User: The target is a bacterial YgiT-type zinc finger protein.

Target sequence: MSLTRAEIRAKLLAEAEQAIDDLLDWTDQTPRPNLTQIENAVLKMRRQLSEQAAQAVIEAQGAQRPVPGPLCPTCQREMHYKDTKAQTVESRVGQLRIVRGYYYCETCQQSLFPPG

Starting binder sequence: GPSKKERAILAVIILFLAFDDMAARYRRRKARGETSEEENRREEERLIRIYRAIVRTLKRLLAA

Here is the predicted structure of the unmutated complex.
Amino acid sequence: MSLTRAEIRAKLLAEAEQAIDDLLDWTDQTPRPNLTQIENAVLKMRRQLSEQAAQAVIEAQGAQRPVPGPLCPTCQREMHYKDTKAQTVESRVGQLRIVRGYYYCETCQQSLFPPG
Amino acid sequence: GPSKKERAILAVIILFLAFDDMAARYRRRKARGETSEEENRREEERLIRIYRAIVRTLKRLLAA
């Protein structure tokens, strides 16, 4: 089932709060930081926020799947969406977790991958 | 309109982006040899104070 705009927004806000809380925890545990330590901590928070935003876009695209599913090219029955593996890949915005889903016809035991 | 919580998160992000820009400008000036050791010390202390002020602001926003 697809995520609504409100659900995506709530998820992004919760993840942003976690990244901010992690920075605050680090600050509390580091009472006399030098500038380099501060720069690294702020950079880590920025990367977390940018990774979370990119991940949410990827997940929203996966959540936008047809209902009903596509018809099997062999038997013409409605195919069913299946979850698959997450992979972590390095990108310009940080590490991304990519989830590839597909549709499956149980009768013909055939799979189709959505484009993109 | 955005909630009070959403505005606080946005304000914090903007403040840390401004901090990153100030620190990056300092690092570029230092790398170009445009600052003395005394100026370096003063600017680093100033940037640390700015960071601490942002953290205090964030803590107040989250407590409210």

Reply: All structures and binding outcomes discussed here are computed predictions, not measurements.

User: In the binder's first helix, F16 rests against target L23, V42 and M45, and in its second, I48 meets target N34 and I38. What do F16I and I48F do together?

Reply: The modelled interface deteriorates sharply, so the starting design remains the reference, the best so far and the basis for the next variant. The pose shifts: I16 trades target L23 for R46, F48 meets target L35 and I38, and binder Y51 leaves target V42. Moving aromatic bulk between the helices may spoil their fit, though neither replacement can be blamed alone.

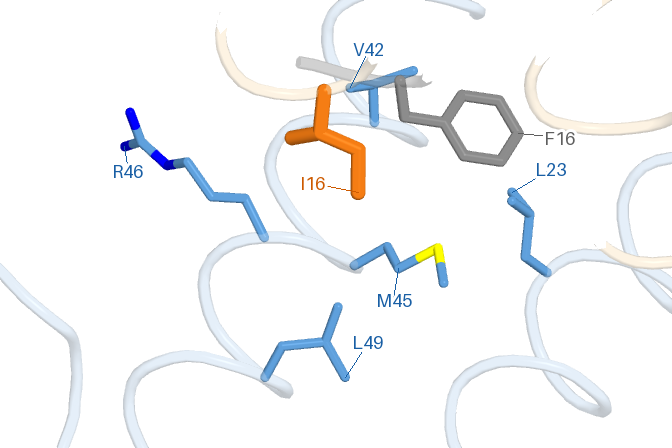
Binder F16I, with the old side chain gray, the new one orange, and target L23, V42, M45, R46 and L49 blue. Only one of the repeated predictions is pictured each time, with dashes for its possible hydrogen bonds; the description keeps to bonds found in a majority of the models.

User: On the binder's second helix, L47 touches target L35 and V55 touches target T27. How about L47M with V55L?

Reply: This variant is inferior by the score and is dropped. Both new residues keep those partners, but binder Y51 loses its packing against target T27, and binder K59 its salt bridge to target D28. The larger leucine may nudge its neighbours, although the methionine could also contribute.

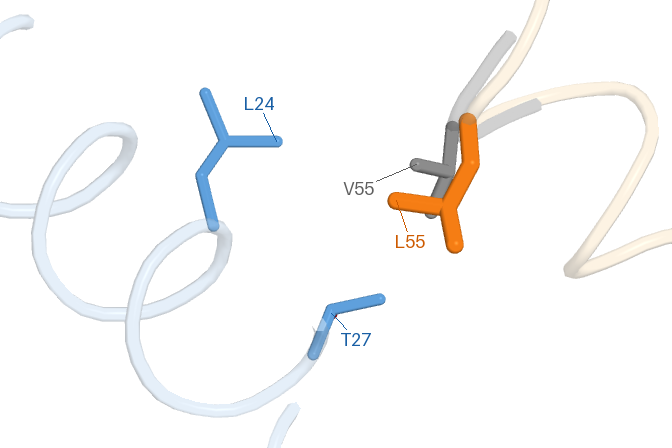
Binder V55L beside target L24 and T27.

User: What if F16I is paired with A23Y, where the binder's first helix lies against target E39?

Reply: The pair is predicted to be severely deleterious and is discarded. No reliable binding arrangement emerges, so there are no new contacts to read. Losing the ring at position 16 may leave a gap, and tyrosine may be too large for the alanine's space.

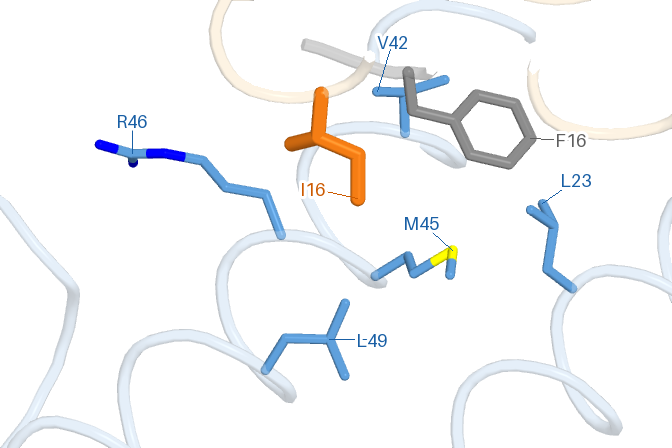
Binder F16I among target L23, V42, M45, R46 and L49.

User: Suppose the binder's ring against target L23, V42 and M45 grows instead, through F16W, together with I48F near target N34 and I38?

Reply: That is predicted to impair binding greatly, and the reference stands. The binder cannot be placed with confidence. Two enlarged side chains could overcrowd the interface, but tryptophan's own effect is not isolated.

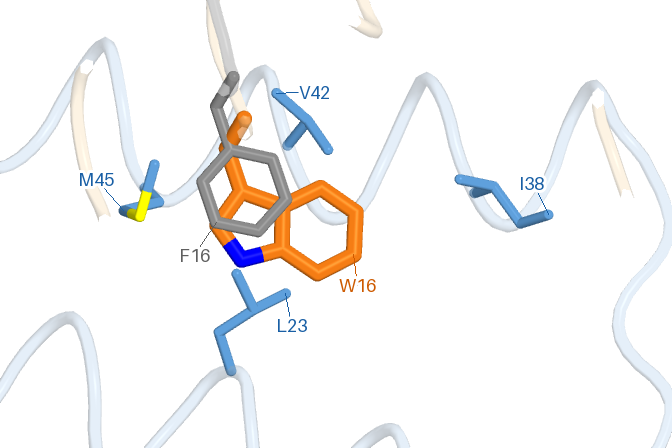
Binder F16W with target L23, I38, V42 and M45.

User: P2, in the binder's opening loop, only grazes target R9. What does P2R do?

Reply: It is predicted to be neutral and is not kept. The arginine finds no lasting partner, suggesting that the proline's faint contact matters little.

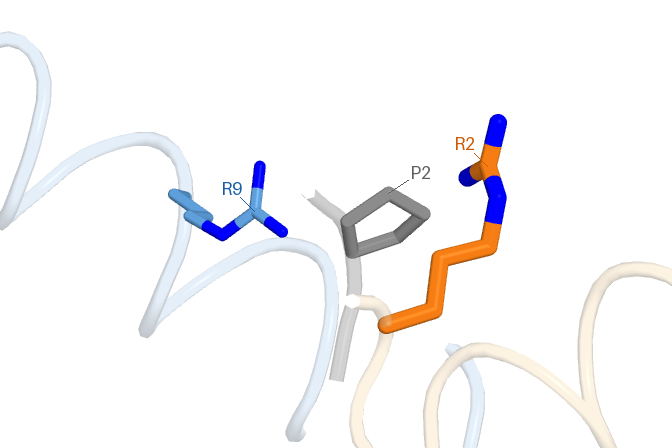
Binder P2R near target R9.

User: Binder I13, on the first helix, contacts target L49, while binder L47 contacts target L35. What happens with I13Y and L47W?

Reply: The variant is far inferior by the score and is set aside. It has no dependable pose to explain why. Aromatic rings may be too bulky for one or both of these aliphatic sites.

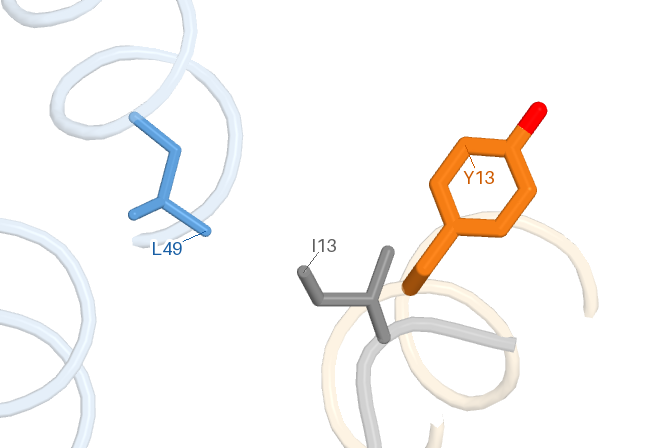
Binder I13Y next to target L49.

User: And G1N, at the binder's tip, where glycine has no stable contact with the target?

Reply: The modelled interface is essentially unchanged, and glycine stays. Asparagine makes no stable contact either, probably because this end lies outside the binding surface.

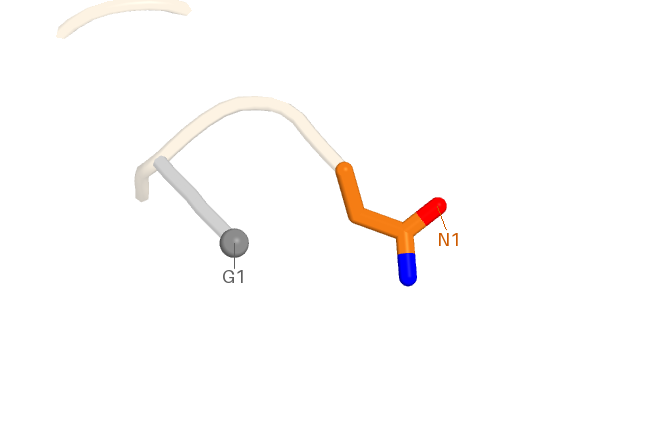
Binder G1N, with no target residue close enough to draw.

User: V12, on the binder's first helix, just brushes target I20. How does V12S fare?

Reply: The modelled interface improves greatly, and this variant becomes the reference. S12 now sits against target I20, and binder V55 gains target L24, while binder L58 loses target I20 and L24. Serine is smaller than valine and unbranched, so it may let the helices settle more comfortably on the target. The contacts alone do not explain so large a gain.

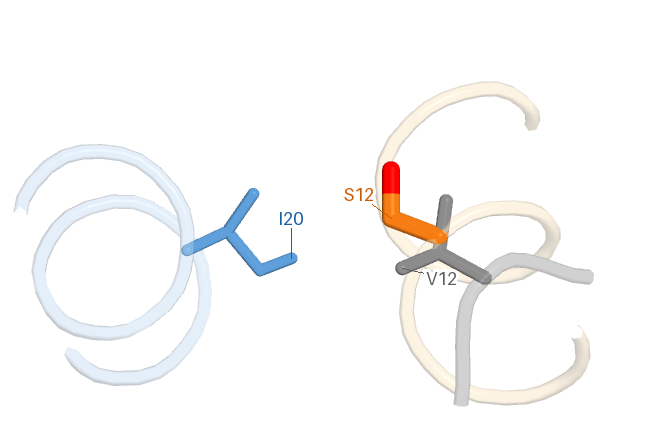
Binder V12S beside target I20.

User: With S12 in place, what about F16M and F19V? These first-helix rings touch target L23, V42 and M45, and target I38 and V42, respectively.

Reply: Together they are predicted to impair binding, so both rings stay. M16 keeps the same partners, but V19 hardly reaches target I38 and loses target V42, as does binder Y51. New contacts elsewhere, including binder I13 with target I20, apparently fail to compensate. Thinner packing at position 19 is a plausible cause, though F16M may share in it.

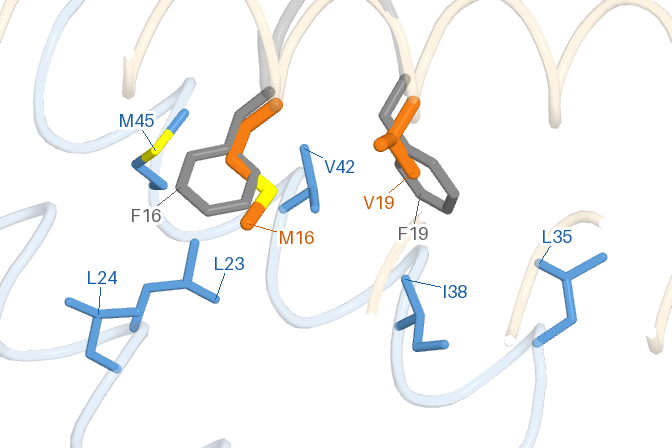
Binder F16M and F19V with target L23, L24, L35, I38, V42 and M45.

User: Early in the binder's first helix, E6 forms a salt bridge with target R9 and leans on target L13. What comes of E6I?

Reply: It is about level with the reference by the score and is not adopted. Isoleucine keeps the contact with target L13 but gives up the charge pair. That salt bridge may be worth little, or nonpolar packing may offset its loss.

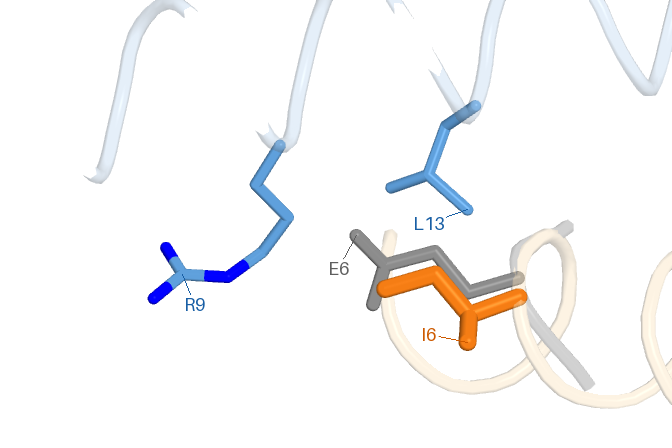
Binder E6I with target R9 and L13.

User: In the reference's second helix, R52 only skims target R32 and P33, and L58 has no steady partner. What do R52F and L58V give?

Reply: The pair is predicted to be beneficial and joins V12S in a new reference. F52 lies against target T27 and P33, and V58 meets target L24, while binder I9 and S12 lose their packing on target I20. An aromatic ring suits proline's nonpolar face, and removing a positive charge near target R32 may also help. Still, the credit cannot be divided between the replacements.

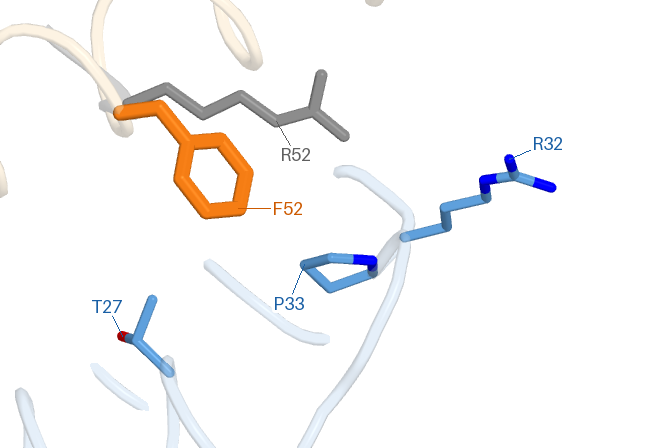
Binder R52F with target T27, R32 and P33.

User: Binder L47 still rests on target L35. What does L47Y do alone?

Reply: The replacement is predicted to be neutral, so leucine remains. Tyrosine covers the same target residue, which suggests there is room for a ring here but little to gain from one.

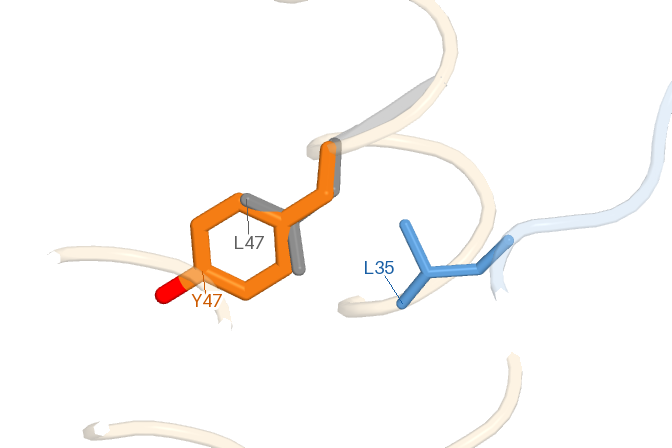
Binder L47Y against target L35.

User: Its neighbour in the binder, I48, now touches target N34, L35 and I38. What about I48L?

Reply: The modelled interface neither improves nor deteriorates appreciably, and the reference holds. Of those partners leucine retains only I38, while binder K5 gains packing against target E17. The exact branching at position 48 seems to matter little.

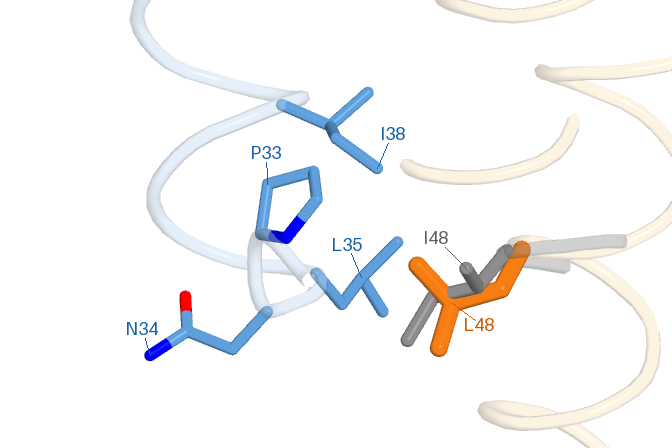
Binder I48L with target P33, N34, L35 and I38.

User: Y26, late in the binder's first helix, also contacts target L35. How does Y26I compare?

Reply: It is comparable by the score and is not carried forward. Isoleucine makes no persistent target contact. Binder E44, L47 and I48 also surround target L35, which may make the tyrosine dispensable.

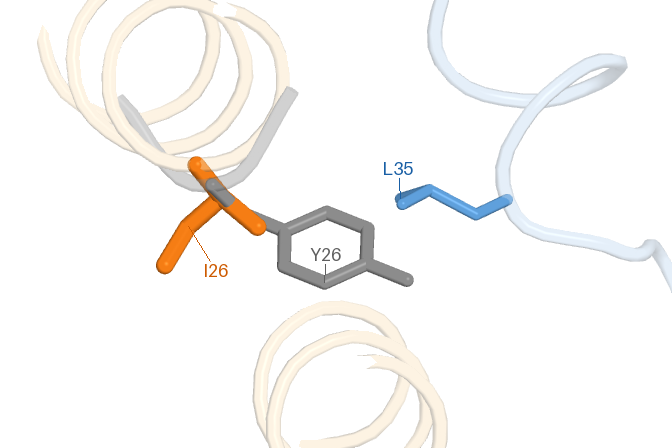
Binder Y26I near target L35.

User: Binder R27, on the first helix, hydrogen-bonds to target T36 and forms a salt bridge with target E39. Binder Y51, on the second, hydrogen-bonds to target T27 and nestles against target T27, I38 and V42. What follows from R27E with Y51D?

Reply: The modelled interface deteriorates drastically, and neither is kept. No trustworthy pose remains. R27E would put a negative charge beside target E39, and Y51D would exchange a large ring for a charge on a nonpolar patch. Either could account for the loss.

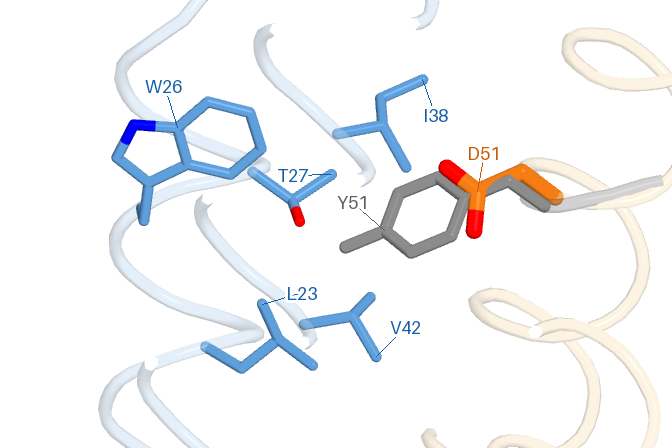
Binder Y51D, overlaid on the reference pose, with target L23, W26, T27, I38 and V42.

User: What about P2E, in the binder loop that grazes target R9, together with I48M, at the site touching target N34, L35 and I38?

Reply: This combination is predicted to be neutral, leaving the reference as it is. E2 forms no stable contact, despite the opposite charge of target R9. M48 preserves the isoleucine's partners, although binder Y51 loses its packing against target T27. A flexible nonpolar chain appears adequate at position 48.

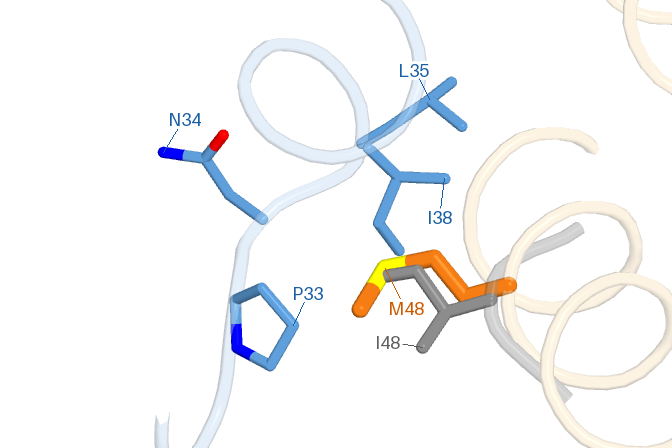
Binder I48M with target P33, N34, L35 and I38.

User: D20, midway along the binder's first helix, makes a salt bridge with target R46. What does D20W do?

Reply: Predicted binding stays about the same, and aspartate is retained. Tryptophan spreads across target E39, V42, L43 and R46. The added packing may roughly repay the lost salt bridge, so a broader contact need not be a better one.

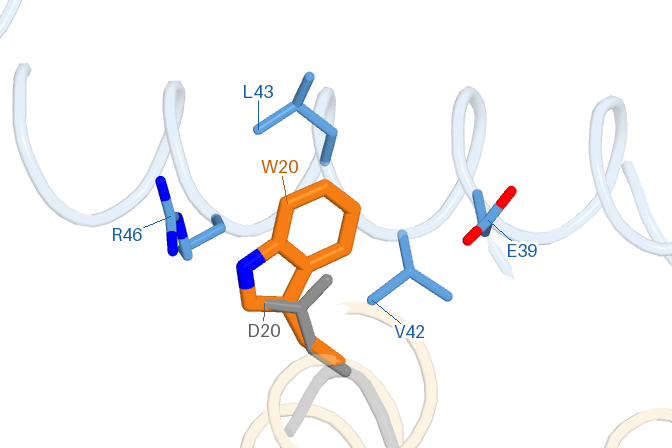
Binder D20W with target E39, V42, L43 and R46.

User: And D20L at that same site, combined with V58I, where the binder's valine touches target L24?

Reply: The variant is neither superior nor inferior by the score, and is not taken up. L20 lies against target V42, L43 and R46, while I58 only brushes target I20 and L24. Among other adjustments, binder F16 gains target V42 and binder R27 loses packing on target E39. These small gains and losses may cancel.

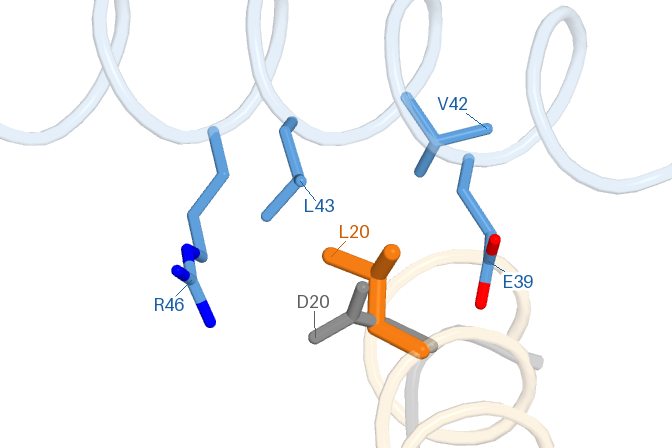
Binder D20L with target E39, V42, L43 and R46.

User: Binder Y51 hydrogen-bonds to target T27 and covers target I38 and V42. Farther along that helix, K59 touches target L24 and pairs with target D28. How do Y51F and K59R fare?

Reply: They are predicted to be neutral, and the reference is unchanged. F51 loses the hydrogen bond but contacts target W26, T27, I38 and V42. R59 keeps the lysine's contacts and adds a hydrogen bond to the backbone of target L24, while binder F52 and V55 lose target T27. The ring at position 51 probably matters more than its hydroxyl, though the arginine could be masking a cost.

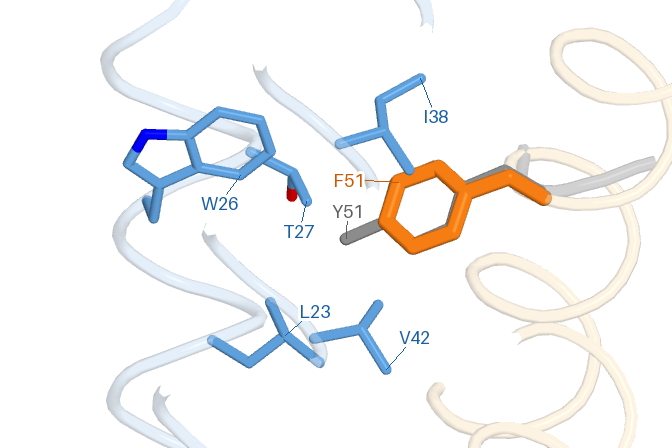
Binder Y51F with target L23, W26, T27, I38 and V42.

User: Which design ranks highest overall?

Reply: The one carrying V12S, R52F and L58V. It is far superior to the starting design by the score, and its interface is predicted with confidence.

Its sequence is: GPSKKERAILASIILFLAFDDMAARYRRRKARGETSEEENRREEERLIRIYFAIVRTVKRLLAA

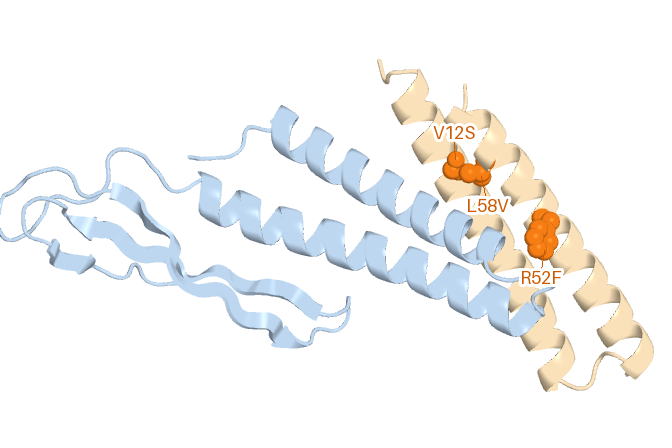
The whole final complex, with the target pale blue, the binder pale orange and the side chains that differ from the start as orange spheres.

User: What does this target want from a binder?

Reply: The predictions favor an aromatic core, with binder F16, F19 and Y51 covering target L23, I38, V42 and M45, and aliphatic residues such as binder I13 and V55 alongside. They favor a small serine over valine at binder position 12, the clearest single gain, and the pairing of F52 near target T27 and P33 with V58 near target L24. Around this core, the best design keeps positive charges at binder positions 27 and 59, facing target E39 and D28, though their separate worth is untested.

Binder positions 1, 2, 6, 20 and 26 tolerate the replacements tried, as does 47 with tyrosine and 48 with leucine or methionine. The cautions all come from paired replacements, so they are less certain for any one site. The predictions favor keeping phenylalanine at binder positions 16 and 19, avoiding the L47M and V55L pair, avoiding aromatic bulk at 13, 23 and 48 or tryptophan at 47, and keeping negative charge away from 27 and 51.